# Design review: a minibinder against a TlpA family reductase

The starting design was a 64-residue minibinder that laid its second strand and a helix against the target, a TlpA family protein disulfide reductase from Myxococcia.

Target sequence: MLLVILVHGLHAGWCTYCKQQAAGMEAMYQNYKQQGLRILLVLFEDEQGSSDHDKLLEYTCSYRDRYGMTFTLAIDPGAEVMDQFFRPTEAGTPLNMLLDKDMTIRFKLEGVIPETLEGNIEALLSEG

Starting binder: MDYLRIKLKNGGIKLTVIIPPDEEGEEAEEAFQLLLKFFGVDKETSEKLAEKFKEEIEKRREKQ

Computed backbone of the complex, before any changes:
């Protein structure tokens, strides 16, 4: 039975910690994808802080290419969708959520690079 | 275009999902279905959207 763990990330183009995380995300994806890791990365503003749909889409495609990302990316201009999951005034980027196969949030970290993310991924994958 | 726009159930909020490389098609489709499940999209709608997503990935393969 395939166990699928979804990393739901939220990044902004002006976010230095997001870029540091982004630099390692493809390697993490490739390392765990055969064990069931899936990644969704959402950008909500470009590097200039714009939430214009077309500007953000263009920036996000450049972001994907810059970091060699092969997993799924999406845009959420102005974080309108993601505001349902964290408080906007205290929201930190990067946001990382680990979801198990039943879509239960098992780990949620805001505003820092998660030091234990891969350890948590490995623990969830081993439960299957 | 290399993306799909999706209206979510609550109020017409749109998410734009970028079509990934075709070599990741199966993994991308699985991630897309999980995304829809996470946002509470009903099963019938999720299956229709996943089929459209798969079709867009396959179109990229045919154009190579």
């Amino acid at each position: 039975m395939l166990l699928v763990i979804l990393v739901h990330g939220l990044h902004a183009g002006w976010c230095t910690y997001c870029k540091q995380q982004a630099a390692g995300m493809e390697a993490m994806y490739q390392n765990y994808k055969q064990q069931g890791l899936r990644i969704l990365l959402v950008l909500f503003e470009d590097e200039q802080g714009s939430s214009d749909h077309d500007k953000l889409l263009e920036y996000t495609c450049s972001y994907r290419d810059r970091y060699g990302m092969t997993f799924t990316l999406a845009i959420d201009p102005g974080a309108e969708v993601m505001d349902q999951f964290f408080r906007p005034t205290e929201a930190g980027t990067p946001l990382n959520m680990l979801l198990d196969k039943d879509m239960t949030i098992r780990f949620k970290l805001e505003g820092v690079i998660p030091e234990t993310l891969e350890g948590n991924i490995e623990a969830l994958l081993s439960e299957g | 275009m290399d993306y799909l726009r999706i209206k979510l159930k609550n109020g017409g909020i749109k998410l734009t999902v970028i079509i990934p490389p075709d070599e990741e098609g199966e993994e991308a489709e699985e991630a897309f279905q999980l995304l829809l499940k996470f946002f509470g999209v009903d099963k019938e709608t999720s299956e229709k959207l996943a089929e459209k997503f798969k079709e867009e990935i396959e179109k990229r393969r045919e154009k190579q």

Binder Thr16 and Ile18 made backbone hydrogen bonds with target Ile75 and Leu73, joining the two proteins strand to strand. On the helix, binder Leu34, Leu35, Phe38 and Phe39 covered a largely hydrophobic surface that included target Leu40, Val81, Phe85 and Met103.

Every structure here was predicted, and every verdict on binding was computed from those models rather than measured. Each round placed mutations on the incumbent, the best binder up to that point.

## The paired strand and the helix beside it

Round 1 combined p.Val17Gln, p.Ile19Val and p.Ala28Leu. The original residues only grazed the target: Val17 at Thr72, Leu73 and Ala74, Ile19 at Arg64, and Ala28 at Thr72. Built from the starting design, this variant was predicted to be by far the weaker binder. It could not be placed confidently on the target, so the cause remained open.

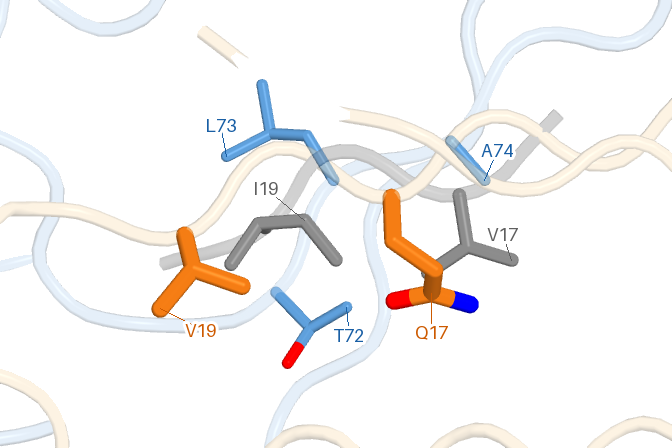
Binder p.Val17Gln and p.Ile19Val by target Thr72, Leu73 and Ala74, with old side chains gray, new ones orange and target residues blue. Here and below, any dashes link polar atoms that lie close in one sampled model; the text counts only contacts that most of the models share.

Round 2 paired p.Val17Ile with p.Phe38Ile, whose original ring lay against target His8, Phe85, Met97, Leu99 and Ile105. Carrying both, the binder was expected to attach less firmly. Ile17 kept valine's light contacts, but Ile38 reached only target Leu99. The smaller, branched side chain probably left the ring's site underfilled.

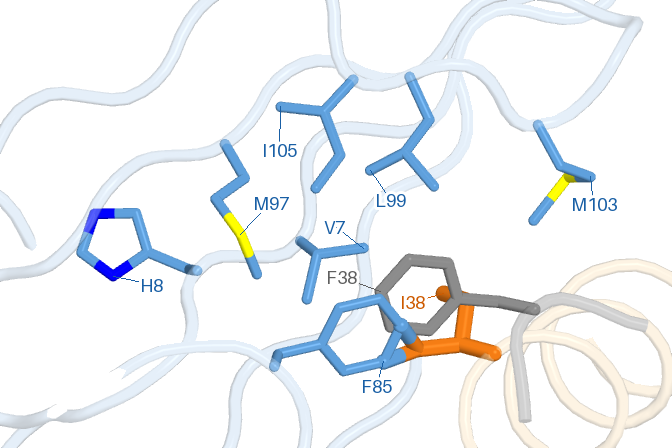
Binder p.Phe38Ile among target His8, Phe85, Met97, Leu99 and Ile105.

Round 3 made p.Leu15Ala and p.Leu34Ile. Binder Leu15 had rested on target Ala74, and Leu34 on target Val4, Leu6 and Met103. With these changes, predicted affinity fell sharply. No reliable pose emerged; shortening one hydrophobic side chain and putting a beta-branched residue in the helix could each have contributed.

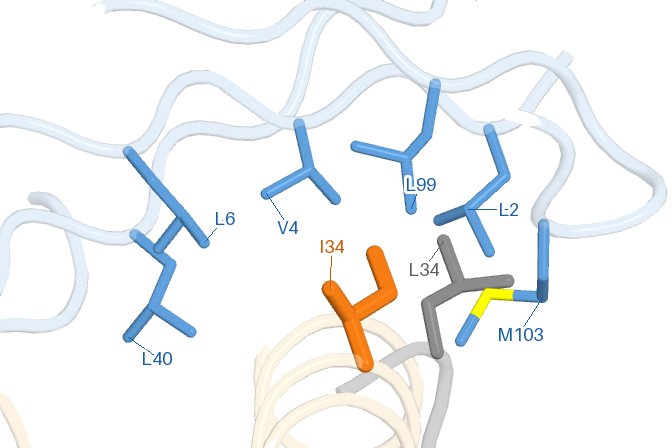
Binder p.Leu34Ile near target Val4, Leu6 and Met103.

## The strands near target His53 and Val81

Round 4 introduced p.Arg5Pro and p.Ile13Lys, replacing residues that leaned on target His53 and Val81, respectively. The computed outcome was a gain in binding, and the variant became the incumbent. Pro5 had no steady partner, while Lys13 hydrogen-bonded to the backbone of target Glu80. Binder Phe38 added target Met103, though binder Thr16 lost its hydrogen bond to target His53. Lysine may have suited this acidic neighborhood, but neither mutation was tested alone.

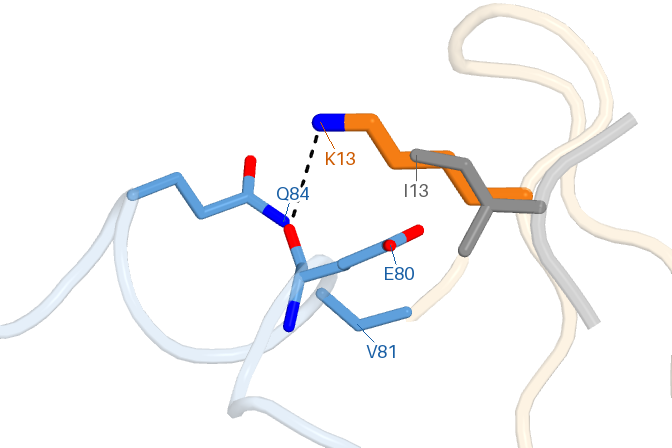
Binder p.Ile13Lys beside target Glu80, Val81 and Gln84.

Round 5 brought p.Leu8Ile, p.Glu30Gln and p.Ala31Ile. Binder Leu8 had touched target Val81, while Glu30 formed a salt bridge with target Arg38 and Ala31 sat against that same arginine. Together, the mutations improved modelled binding and were carried forward. The pose shifted: Ile8 only brushed target Val81, Gln30 had no stable contact, and Ile31 stayed on target Arg38. Binder Thr16 regained its bond to target His53. The larger side chain at 31 may have helped reseat the helix, and the salt bridge appeared dispensable.

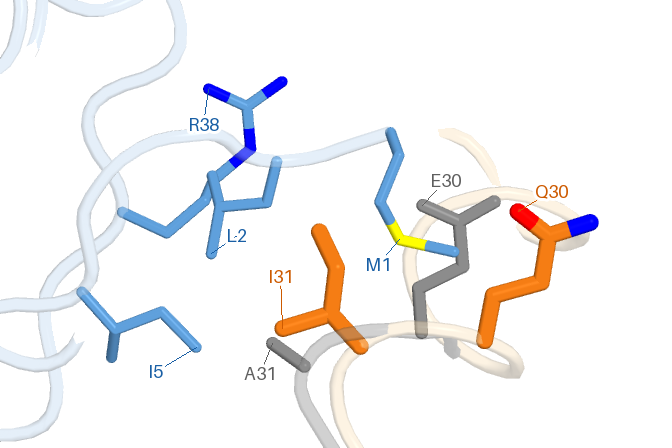
Binder p.Ala31Ile and p.Glu30Gln near target Ile5 and Arg38, with the old binder laid onto the new pose.

## Around target Leu40 and Thr72

Round 6 combined p.Val17Trp with p.Leu35Val. Binder Val17 still skimmed the target strand, and Leu35 now lay on target Ile5 and Met103. Against the incumbent, the variant was a much weaker predicted binder. Trp17 pressed on target Leu40 and Thr72, Val35 moved to target His8 and Leu40, and binder Glu23 lost a hydrogen bond to target Tyr29. Tryptophan may have crowded the interface, and valine generally suits helices less well than leucine.

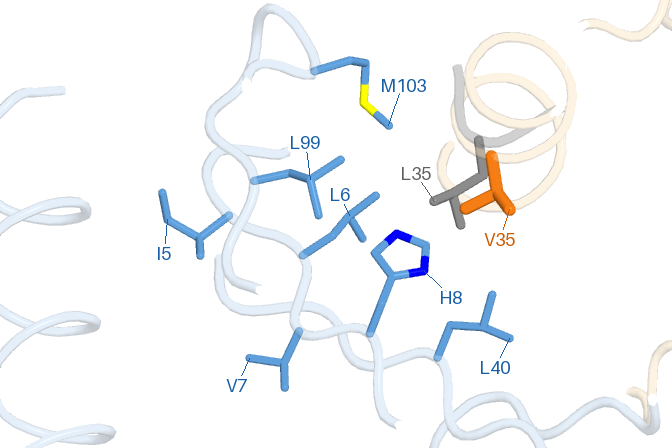
Binder p.Leu35Val among target Ile5, His8, Leu40 and Met103.

Round 7 made p.Tyr3Leu, p.Val17Asn and p.Phe39Tyr. Besides Val17's light contacts, this involved binder Tyr3 on target Leu57 and binder Phe39 on target Leu40, Val81, Met82 and Phe85. So changed, the binder was expected to hold far less firmly. Its placement was uncertain. Asparagine favors strands less than valine, and a tyrosine hydroxyl could be costly among hydrophobic neighbors.

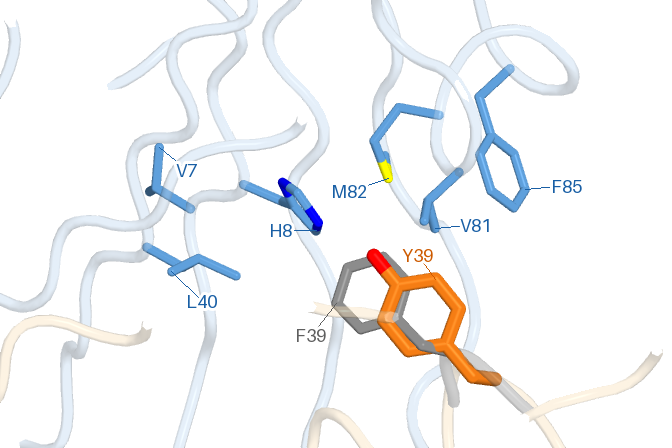
Binder p.Phe39Tyr by target Leu40, Val81, Met82 and Phe85.

Round 8 joined p.Val17Asn and p.Leu35Val with p.Pro20Gln, where the proline had been in slight contact with target Thr70, Phe71 and Thr72. With this set, computed affinity dropped steeply. Again there was no dependable pose. Two of the mutations had already appeared in large losses, but never alone, so their shares could not be separated.

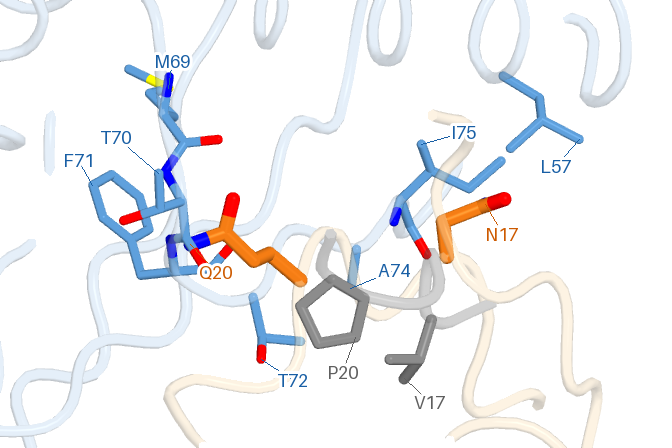
Binder p.Val17Asn and p.Pro20Gln near target Thr70, Phe71, Thr72 and Ala74, with the variant laid onto the earlier design's pose.

Round 9 paired p.Gly12His, in a loop with no steady target contact, with p.Val17Tyr, facing target Thr72 to Ala74. The predicted result was a large loss of binding. His12 just reached target Glu80 and Tyr17 lay on target Thr72, while binder Ile18 left target Cys61 and binder Leu35 left target Met103. A ring at 17 may again have disturbed the fit, although losing glycine could also have strained the loop.

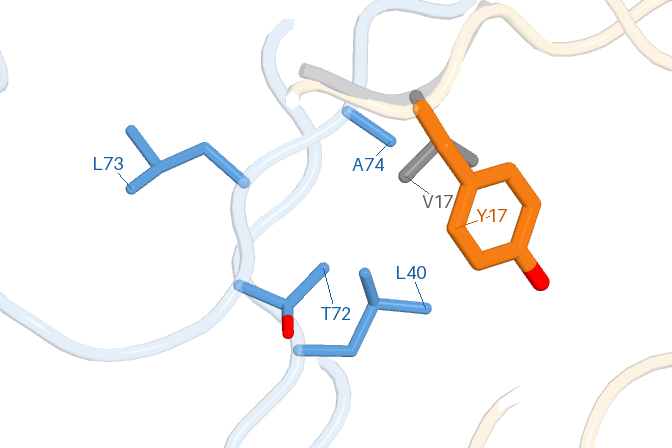
Binder p.Val17Tyr beside target Leu40, Thr72, Leu73 and Ala74.

## The patch around target Val81 and Phe85

Round 10 introduced p.Pro20Asp, p.Phe38Met and p.Phe39Leu. Binder Pro20 had grazed target Thr70 to Thr72, Phe38 had covered target Phe85, Met97, Leu99, Met103 and Ile105, and Phe39 had met target Leu40, Val81, Met82 and Phe85. The combination impaired modelled binding. In a shifted pose, Asp20 had no lasting contact and Leu39 kept only target Val81. Met38 lay on target Met82 and Phe85, with a backbone hydrogen bond to target Gln84. Removing both rings may have sacrificed too much packing.

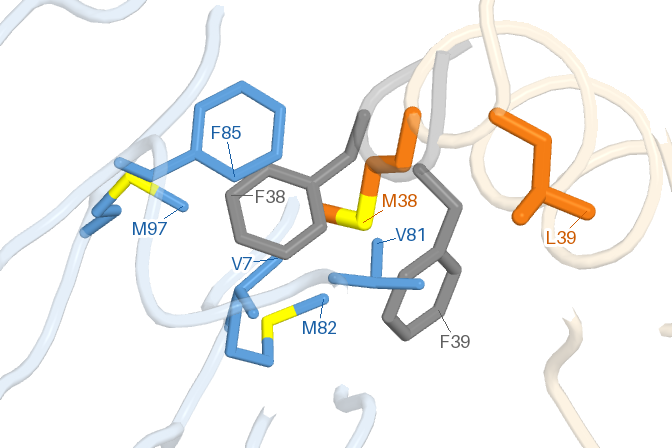
Binder p.Phe38Met and p.Phe39Leu near target Val81, Met82 and Phe85, with the old binder laid onto the new pose.

Round 11 tried p.Phe39Leu again, with p.Leu15Ile and p.Glu23Gln. Binder Leu15 had rested on target Ala74 and Asp76, and Glu23 had hydrogen-bonded to target Tyr29. This variant was predicted to be the stronger binder and replaced the incumbent. The pose shifted, with Ile15 keeping leucine's partners, Gln23 bonding to target Thr72, and Leu39 touching only target Val81. Isoleucine's preference for strands may have helped. Leucine was evidently acceptable at 39 in this setting, pointing toward positions 20 or 38 for the previous loss.

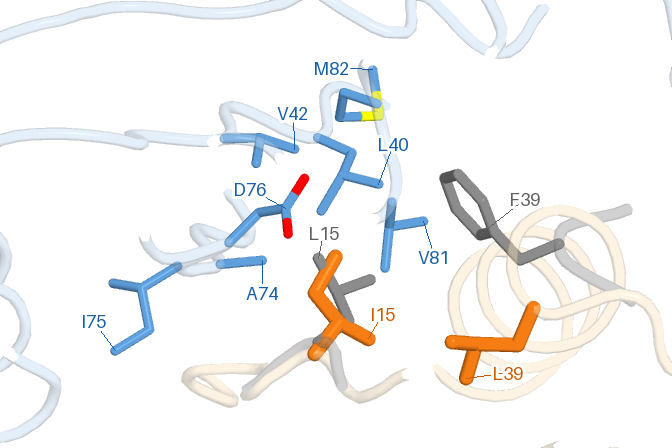
Binder p.Leu15Ile and p.Phe39Leu by target Ala74, Asp76, Val81 and Met82.

Round 12 made p.Ile15Gln and p.Phe38Tyr. Binder Ile15 sat on target Ala74 and Asp76, while Phe38 now met target Val7, Met82 and Phe85 and made a backbone hydrogen bond to target Gln84. With this pair, the binder was expected to attach much less firmly. No trustworthy pose was found. Both mutations added polar groups at mostly hydrophobic contacts, a plausible penalty.

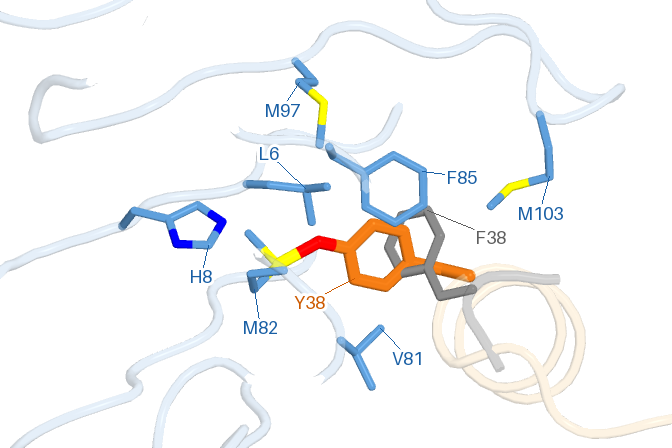
Binder p.Phe38Tyr among target Val81, Met82, Phe85 and Met97.

## Where strand and helix meet the target sheet

Round 13 combined p.Thr16Ser, p.Val17Phe and p.Ile31Phe. Binder Thr16 had hydrogen-bonded to target His53 and Ile75, Val17 had skimmed the target strand, and Ile31 had settled on target Leu40 and Thr72. Modelled affinity fell a long way. Ser16 preserved threonine's contacts, but Phe17 met target Leu40 and Ala74, and Phe31 lay on target Ile5 and Arg38. As the pose shifted, binder Glu27 and Gln30 lost hydrogen bonds to target Tyr29 and Arg38, respectively. The added bulk probably displaced the helix.

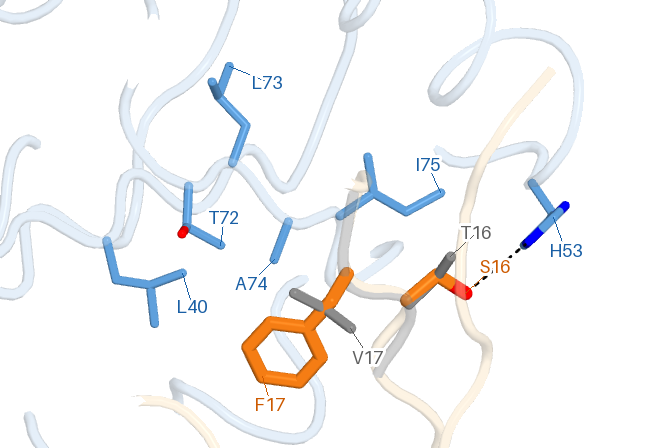
Binder p.Thr16Ser and p.Val17Phe near target Leu40, His53, Ala74 and Ile75.

Round 14 brought p.Lys13Met, p.Ile15Glu and p.Ile31Val. Binder Lys13 had leaned on target Val81, Ile15 on target Ala74 and Asp76, and Ile31 on target Leu40 and Thr72. The computed outcome was a severe loss of binding. Val31 retained those partners, Met13 had none that lasted, and Glu15 placed its negative charge close to target Asp76. Repulsion was a likely contributor, and alanine and glutamine at 15 had also accompanied large losses.

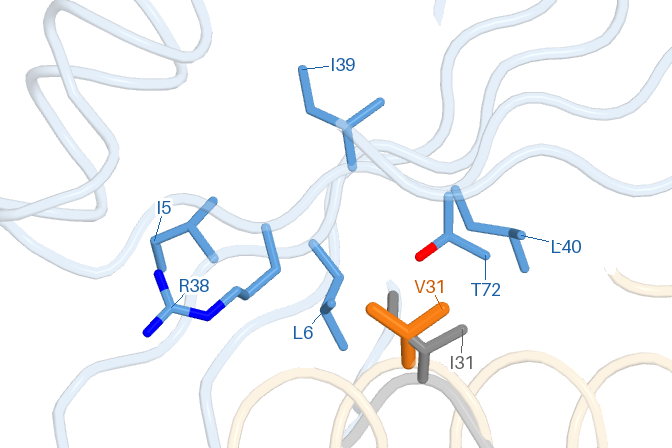
Binder p.Ile31Val by target Arg38, Leu40 and Thr72.

Round 15 introduced p.Ile18Val, p.Leu34Met and p.Leu35Glu. Binder Ile18 had nestled against target Leu57, Thr60 and Leu73, Leu34 against target Val7 and Met103, and Leu35 against target Leu40. These mutations greatly impaired predicted binding. The pose moved, and Val18 held only target Leu73, backbone bond included. Met34 touched target Val4, Leu6 and Met103, while Glu35 hydrogen-bonded to target His8 and stayed on target Leu40. That bond probably could not repay the thinner packing at 18 and a charge on hydrophobic surface.

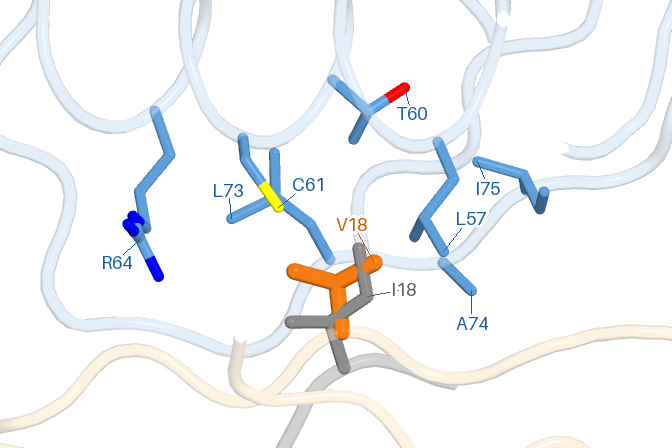
Binder p.Ile18Val among target Leu57, Thr60 and Leu73.

Round 16 made p.Ile19Thr, p.Pro20Ile and p.Phe38Leu. Binder Ile19 had brushed target Thr72, Pro20 had rested on target Phe71 and Thr72, and Phe38 on target Val7, Met82 and Phe85. The variant was the weaker binder in the prediction, so the incumbent stayed. Thr19 gained hydrogen bonds to target Arg64 and the Leu73 backbone, but Ile20 only grazed target Thr72. Leu38 kept target Phe85 and the backbone bond to Gln84, losing Val7 and Met82. Lost packing seemed to outweigh the new bonds.

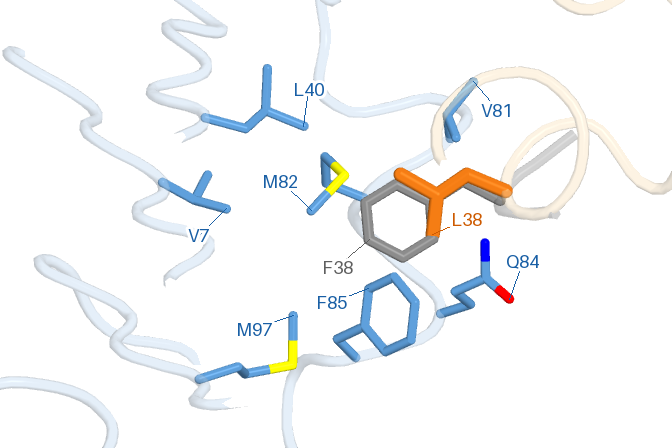
Binder p.Phe38Leu near target Val7, Met82, Gln84 and Phe85.

## The resulting design and what the target wants

The best design came from round 11, with a confidently modelled interface and far better predicted binding than the start. It carried p.Arg5Pro, p.Leu8Ile, p.Ile13Lys, p.Leu15Ile, p.Glu23Gln, p.Glu30Gln, p.Ala31Ile and p.Phe39Leu.

Final binder: MDYLPIKIKNGGKKITVIIPPDQEGEEAEQIFQLLLKFLGVDKETSEKLAEKFKEEIEKRREKQ

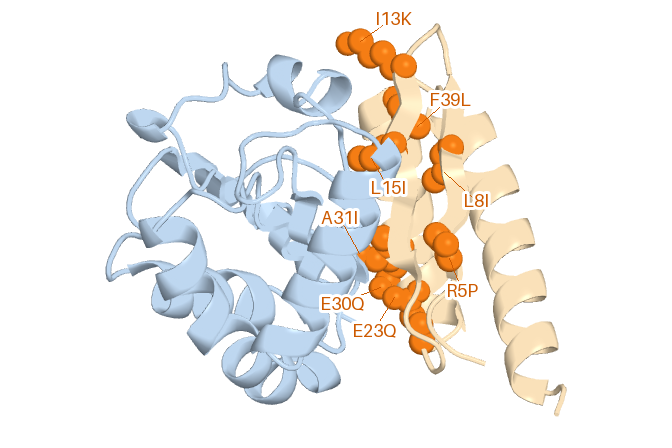
The whole final complex, with the target pale blue, the binder pale orange and side chains changed from the start as orange spheres.

Because mutations always came in groups, preferences at single positions remained inferences. Along the strand, the predictions favored backbone pairing from binder Thr16 and Ile18 to target Ile75 and Leu73, with isoleucine at 18 long enough to reach target Leu57 and Thr60. They favored a branched hydrophobic residue at 15, a compact valine at 17, and flanking Lys13 and Pro20.

On the helix, they favored isoleucine at 31 and leucines at 34 and 35, covering target Leu40 and Met103, with polar Glu27 and Gln30 beside target Arg38. Binder position 38 fared best as phenylalanine against target Phe85, whereas leucine sufficed at 39 against target Val81.

The predictions argued against aromatic or polar residues at binder position 17, an acid beside target Asp76, and smaller side chains at 38. They also disfavored adding polar or charged groups at 35, 38 or 39, where the binder met the target's hydrophobic surface.